How can a nanobody hold on to a patch of protein that mixes oily side chains, exposed backbone and positive charge? The target, a T9SS type A sorting domain-containing protein from Flavobacterium, poses this problem. Its strands present Y36, I66, Y67, A68, K70, Y78, I79 and K80, and its loops add L5, F6 and N37 through G40.

Target sequence: ATLDLFGTLAAYPNPTSGSFEIEIPTKDKEVTIELYNFGGQLVSAKNYVIENGKVQLTLENQPSGIYAAKIYFETPEYIKIIKK

Starting nanobody: QVQLQESGGGTVQPGGSLKLSCSAAPERARRIITWGWFRQAPGQEREFVAGIITILDSTYYADSVKGRFTISRDNAMNAVYLQMNSVKAEDTAVYYCAARKDLVGSSDPNDYDYWGQGTQVTVSS

The two are predicted to dock like this:
């Protein structure tokens, strides 16, 4: 299978019904994450507090579909999010 | 470090079809986040044709080609295609493949980081 090298981070659960978390292996206390919808439009851009190496996110107010997270971690990392 | 190479150009009759390909090397380089196809006719500025945001599999097109051209990629994700259907004389141009390492799609050629050398498409009767 072809390795998809958009980044090293992952979201769980994925697919999600709305809520998901991302494990971010950093000692930083916060991280900026941007969420984009299928059309490439910015849905949110927020600073998240990292707790126990994790960040909690939501797409509950958004339609089902494919989303991308851009995580400002060392270099930008990207995660594909599937909302059911 | 990313090198793009177009292929598939040539001469086609009006109303005909042609498929352009673009590949990125080295194969193991960071994946392209956004691909674009641009074209330039003699004496004209380079204009946007079609783009794809690979992580979203989201496509977008210039109005002049919408419904006639289709951008796509293969499962290996190091190549992109432009299927040109119902071609017109005004589609005659050098077609360029372009790539960027950002999620946000763009129709502005100044937003693209890597460019191919171009492939000529000529629509003539």
């Amino acid at each position: 299978a072809t390795l998809d090298l958009f980044g090293t981070l992952a979201a769980y659960p994925n697919p999600t019904s709305g809520s998901f978390e991302i494990e971010i292996p950093t000692k930083d206390k916060e991280v900026t994450i941007e969420l984009y919808n299928f059309g490439g439009q910015l849905v949110s851009a927020k600073n998240y507090v990292i707790e126990n190496g994790k960040v909690q996110l939501t797409l509950e107010n958004q339609p089902s579909g494919i989303y991308a997270a851009k995580i400002y971690f060392e270099t930008p990392e990207y995660i594909k999010i599937i909302k059911k | 470090q990313v090198q793009l190479q177009e292929s598939g150009g040539g001469t086609v009759q009006p109303g005909g079809s042609l498929k352009l390909s673009c590949s990125a090397a080295p194969e193991r380089a960071r994946r392209i986040i956004t691909w674009g196809w641009f074209r330039q006719a003699p004496g004209q500025e380079r204009e946007f044709v079609a783009g794809i945001i690979t992580i979203l599999d989201s496509t977008y097109y210039a109005d002049s080609v919408k419904g006639r051209f289709t951008i796509s990629r293969d499962n290996a994700m190091n190549a992109v295609y432009l299927q040109m259907n119902s071609v017109k004389a005004e589609d005659t141009a050098v077609y360029y493949c372009a790539a960027r390492k950002d999620l946000v799609g763009s129709s502005d050629p100044n937003d693209y980081d890597y460019w191919g050398q171009g492939t000529q498409v000529t629509v003539s009767s």

Numbering runs sequentially along each chain and follows no antibody scheme. All structures and effects on binding here are a prediction model's judgments, with nothing measured. Each mutant is compared with the parent sequence, meaning the best design so far.

## Binder position 31

What does R31->I in CDR1 do? The mutant ranks higher. Arginine only grazes the target's T2 through F6, whereas isoleucine settles against L5 and F6. A compact nonpolar side chain probably suits these oily residues better than a long, charged one. I31 joins the parent sequence.

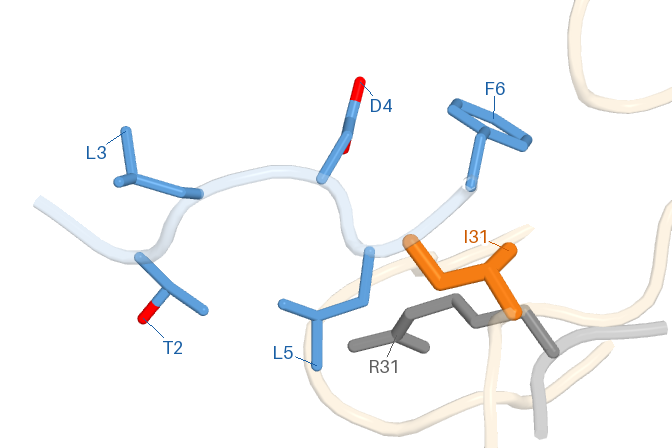
R31->I beside target residues T2 through F6, with the old side chain gray, the new one orange and the target's residues blue. Each close-up shows one of several predicted models, with close polar atoms joined by dashes; a bond that most other predictions lack is treated as absent in the text.

## Tryptophan at 56

How does L56->W in CDR2 fare? Predicted binding is weaker. Tryptophan meets the same target residues as leucine: N37, F38, I66, Y67 and A68. However, the binder's S58 loses both its contact with F38 and its hydrogen bond to that residue's backbone, suggesting that the ring shifts the loop. L56 stays.

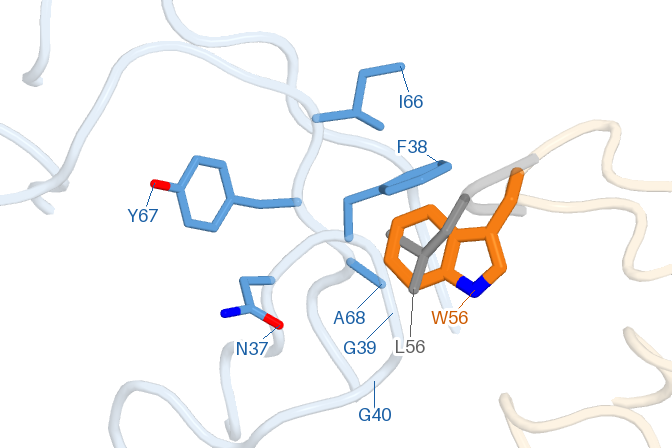
L56->W with target residues N37 through G40 and I66 through A68.

## Binder position 101

Does the charge reversal K101->E in CDR3 matter? The ranking is about the same. Both residues hydrogen-bond to the target's Y78 through their backbone, which may explain the indifference to charge. The binder's L103 gains contact with target A68, to no evident benefit, and the parent keeps K101.

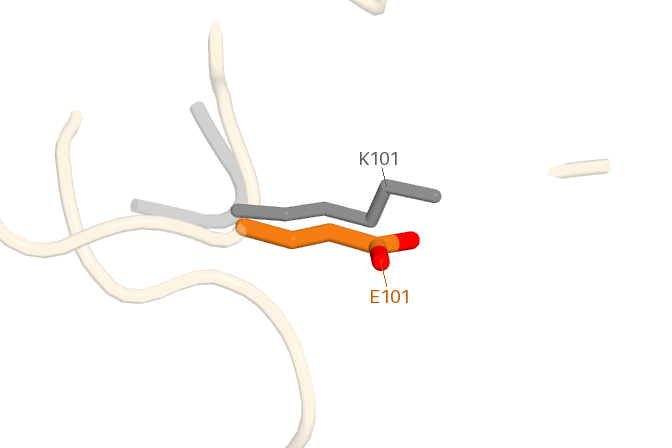
K101->E, with no target residue close enough to be drawn.

## Serine at 56

What follows from L56->S? The mutant is far less likely to bind, by the model, which cannot place it reliably on the target. Serine is small and polar, so it presumably cannot replace leucine's nonpolar contact with the target's F38, I66 and A68. The mutation is dropped.

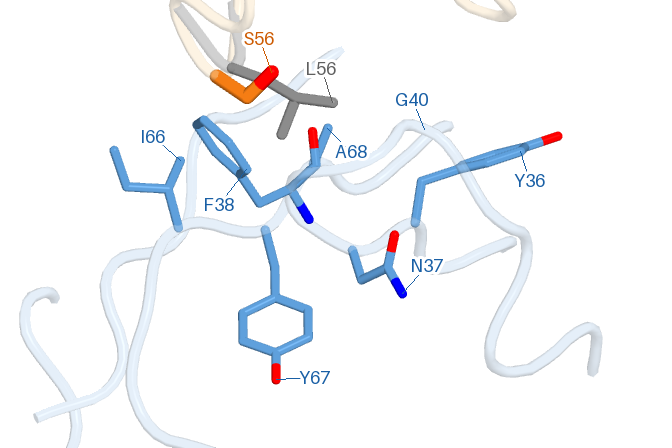
L56->S, laid onto the earlier design's pose, near target F38, I66, Y67 and A68.

## Tyrosine at 33

What happens with I33->Y in CDR1? It ranks far lower. Isoleucine lies against the target's F6 and Y78, while the mutant has no dependable docked structure. Aromatic rings often pair well, but this one may not fit the available space. I33 remains.

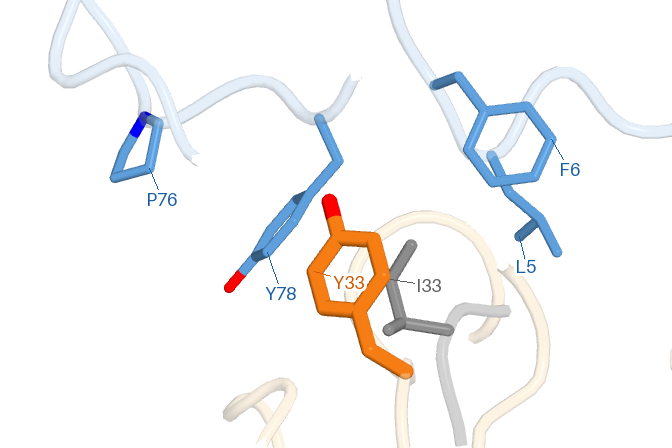
I33->Y with target L5, F6, P76 and Y78.

## Binder position 104

How does the model judge V104->S in CDR3? Predicted binding is essentially unchanged. In the parent, valine only brushes the target's Y36 and G40. Serine just reaches G40, and the binder's L103 picks up target A68. Such a peripheral position probably has little to lose by turning polar. The parent keeps V104.

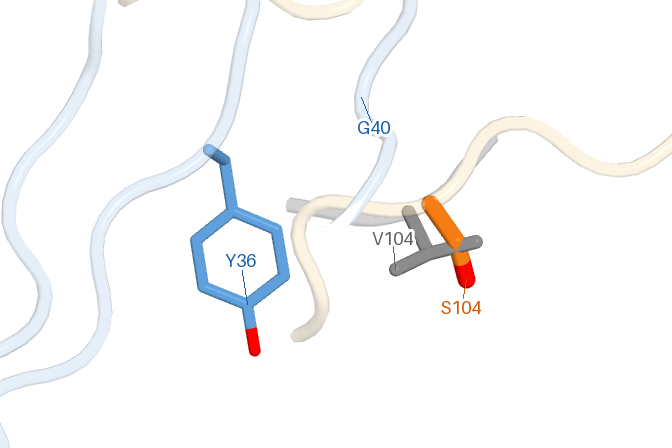
V104->S near target Y36 and G40.

## Tyrosine at 56

Where does L56->Y rank? Far lower, and the model cannot settle on a bound arrangement. A flat ring tipped with a hydroxyl may match leucine's site around target F38 and I66 poorly. Bulk alone is an unlikely explanation, since the larger tryptophan does less harm. Leucine is retained.

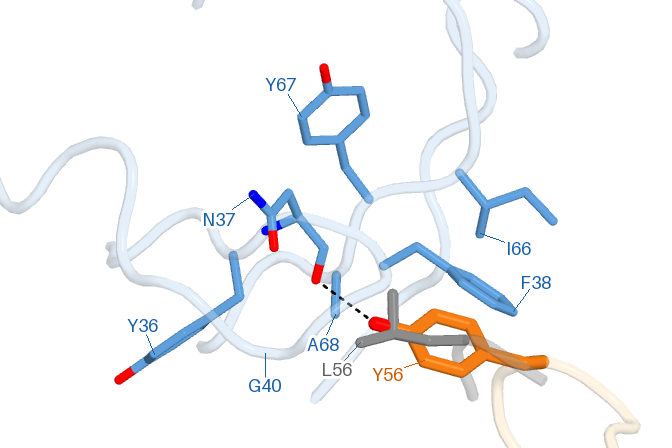
L56->Y among target residues including F38, I66, Y67 and A68.

## Tryptophan at 55

What is the effect of I55->W in CDR2? Predicted binding is much weaker. Isoleucine nestles among the target's F6, A68, Y78, I79 and K80, bridging a loop and the strands. The mutant's placement is uncertain, plausibly because so enclosed a site cannot take a double ring. I55 stays.

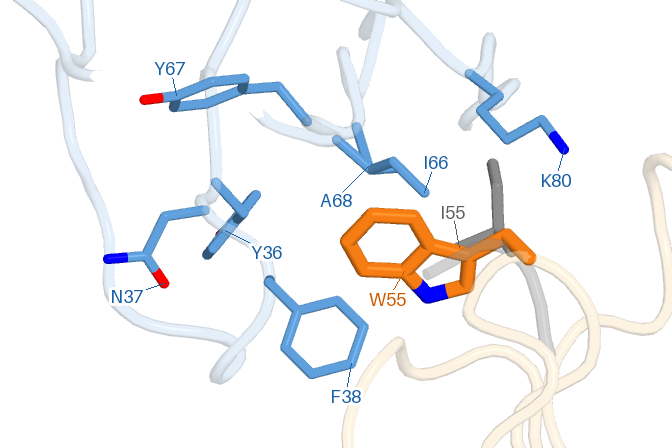
I55->W near target residues including F38, I66, A68 and K80.

## Binder position 57

How does D57->S in CDR2 compare? It is less likely to bind, by the model. In the parent, aspartate forms a salt bridge with the target's K80, whereas serine merely skims F38. Losing that charge pair is the likely cost, and D57 is kept.

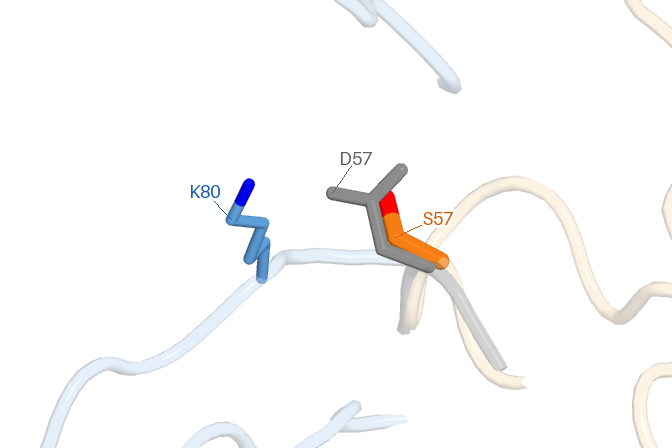
D57->S beside target K80.

## Binder position 54

What comes of T54->E in CDR2? The mutant ranks lower and has no trustworthy bound structure. Threonine makes only light contact with the target's F6, so lost contact explains little. A longer, charged side chain may be unwelcome beside that nonpolar ring. T54 remains.

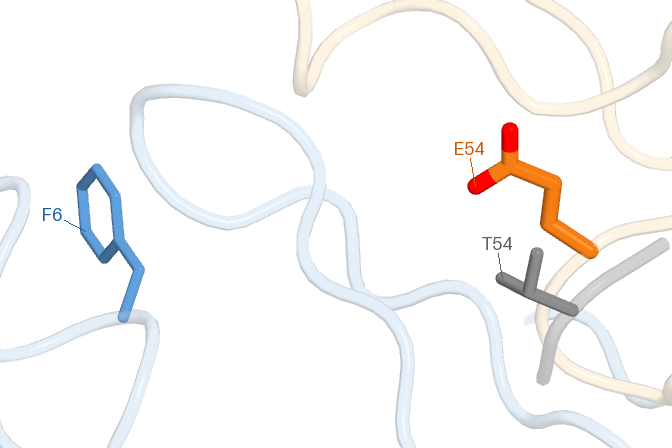
T54->E beside target F6.

## Tyrosine at 55

And what of I55->Y? It is much less likely to bind, by the model, and again no reliable complex emerges. Tyrosine and tryptophan both bring broad, rigid rings to the space among target F6, A68 and Y78, which appears to suit a smaller aliphatic group. The parent is unchanged.

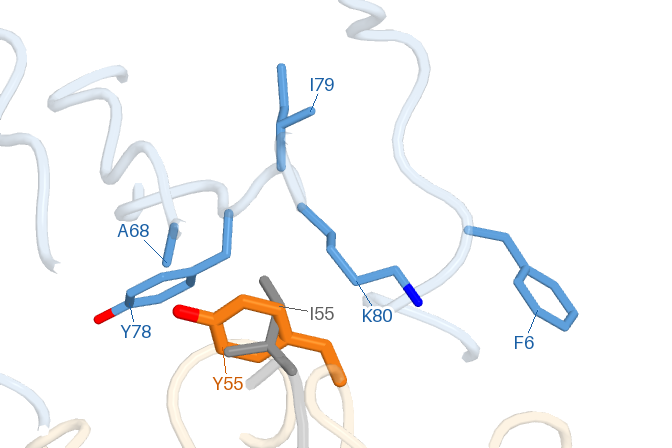
I55->Y with target F6, A68, Y78, I79 and K80.

## Glutamine at 56

What does L56->Q do to the interface? Predicted binding is far weaker, with no credible docking. Glutamine is close to leucine in size, but its amide would need hydrogen-bond partners that the site by target F38, I66 and A68 may not supply. The mutant is set aside.

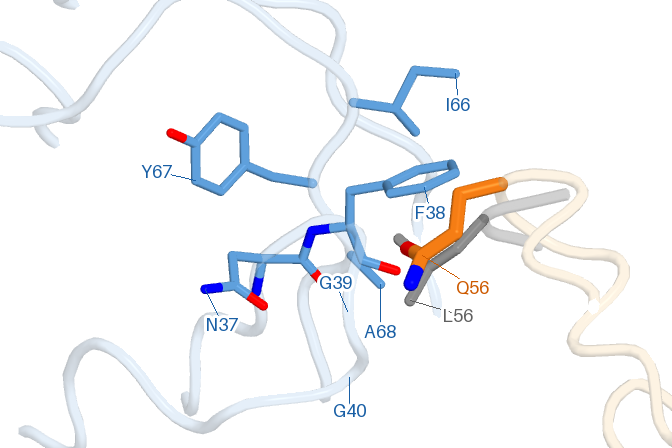
L56->Q, laid onto the earlier design's pose, near target N37, F38, I66 and A68.

## Isoleucine at 56

How does the isomeric swap L56->I turn out? It ranks much lower, and its position on the target is unresolved. Isoleucine matches leucine in size and oiliness but branches nearer the backbone. This points to shape, either in the fit against target F38 and I66 or in the loop's own conformation. L56 stays.

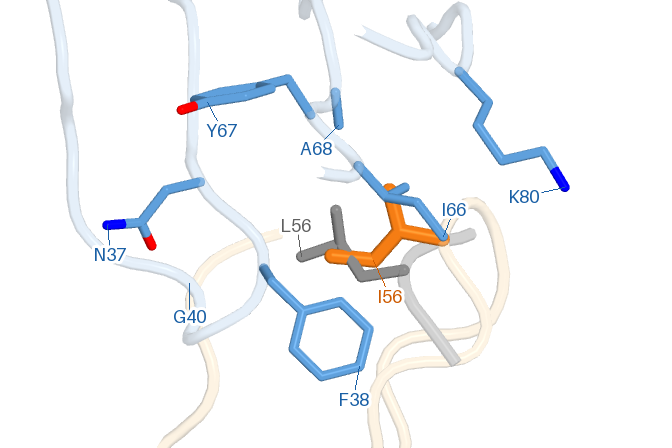
L56->I among target residues including F38, I66, A68 and K80.

## Binder position 60

What does removing a hydroxyl with Y60->F in CDR2 do? Predicted binding is stronger. Tyrosine hydrogen-bonds to the backbone of the target's G39, while phenylalanine only lightly meets that residue. The contacts do not explain the gain, though a hydrogen bond can be worth little once the cost of shedding water is paid. F60 joins I31 in the parent sequence.

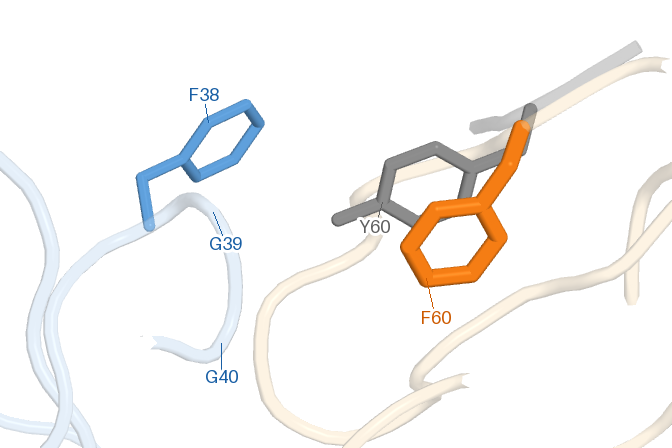
Y60->F beside target F38, G39 and G40.

## Valine at 33

What is the result of I33->V? The mutant ranks lower. Valine, one carbon shorter, keeps the target's Y78 but loses F6. The binder's T54 also parts from F6, and its I55 from target A68. Taken with the tyrosine result, this suggests that position 33 needs enough reach for both target rings without excess bulk. I33 is retained.

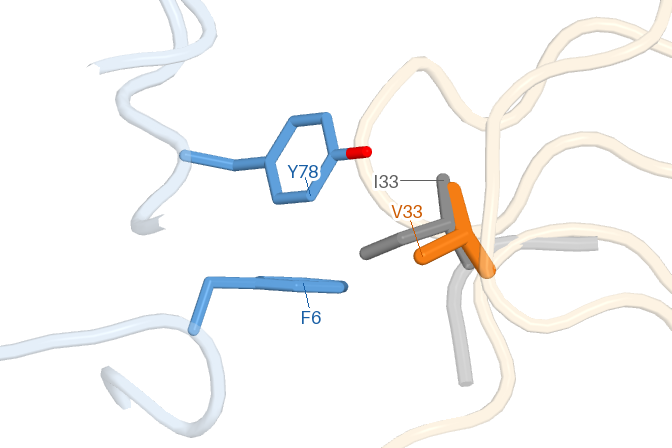
I33->V with target F6 and Y78.

## Phenylalanine at 56

How does L56->F score? It is far less likely to bind, by the model. The ring keeps leucine's target partners, but other binder residues let go: I33 loses F6, I55 loses I79, and S58 loses its hydrogen bond to the F38 backbone. As with tryptophan, a ring here seems to disturb the surrounding fit, though why tryptophan costs less is unclear. The parent keeps leucine.

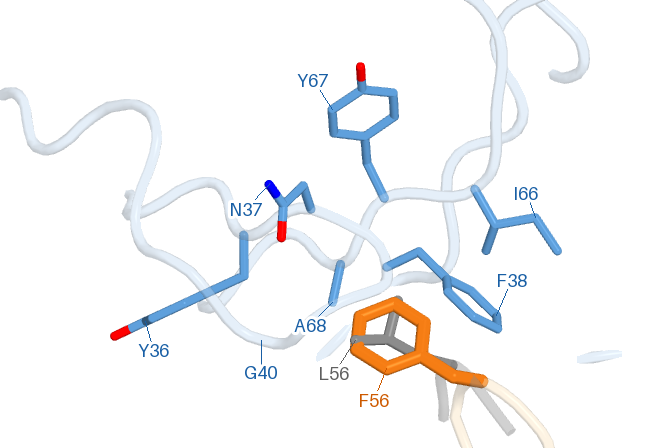
L56->F among target residues including F38, I66, Y67 and A68.

## Binder position 105

Does G105->D in CDR3 change anything? The mutant ranks higher. Neither residue has a lasting contact with the target, so the contacts offer no explanation. Aspartate might restrain the loop or complement the target's lysines from a distance, but both ideas are conjecture. D105 is carried forward.

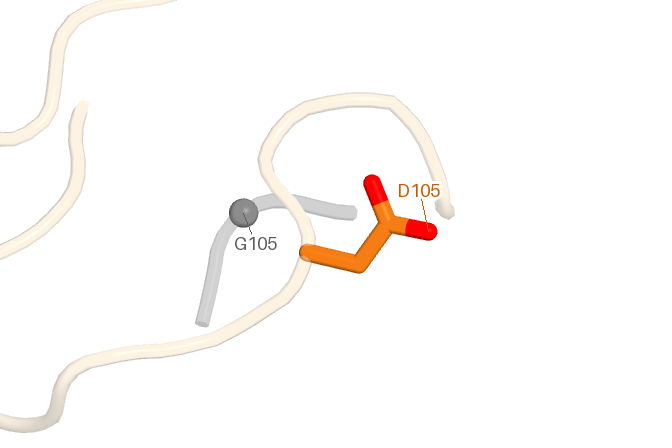
G105->D, with no target residue near enough to be drawn.

## What this target wants

The best design combines R31->I, Y60->F and G105->D. It ranks far higher than the start, and its predicted interface is moderately confident.

Final sequence: QVQLQESGGGTVQPGGSLKLSCSAAPERARIIITWGWFRQAPGQEREFVAGIITILDSTFYADSVKGRFTISRDNAMNAVYLQMNSVKAEDTAVYYCAARKDLVDSSDPNDYDYWGQGTQVTVSS

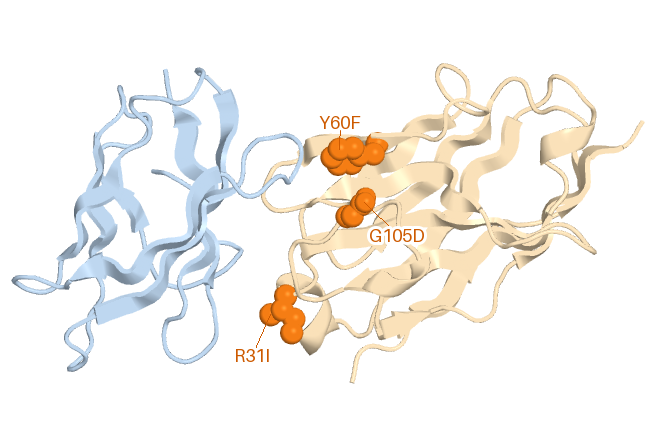
The whole final complex, with the target pale blue, the binder pale orange and the side chains that differ from the start as orange spheres.

The predictions favor a core of closely fitted aliphatic side chains on the binder. I33 spans the target's F6 and Y78, I55 sits among F6, A68, Y78, I79 and K80, and L56 lies between the F38 loop and I66 through A68. Every replacement tried at these positions ranks lower.

Around that core, the model prefers isoleucine to arginine at binder position 31, phenylalanine to tyrosine at 60, and aspartate at 57 and 105. The contacts seen earlier for I31 and D57 are not prominent in the final structure, so their roles are less certain. In that structure, binder S58 hydrogen-bonds to the target's F38 backbone, D102 pairs with K70 and hydrogen-bonds to Y78, L103 rests on Y36, G40 and Y78, and framework M77 meets F6. These four binder positions are untested by mutation, while 101 and 104 tolerate the changes tried.

The predictions argue against aromatic rings at 33, 55 and 56, a shorter side chain at 33, polar or differently branched residues at 56, and glutamate at 54 beside the target's F6.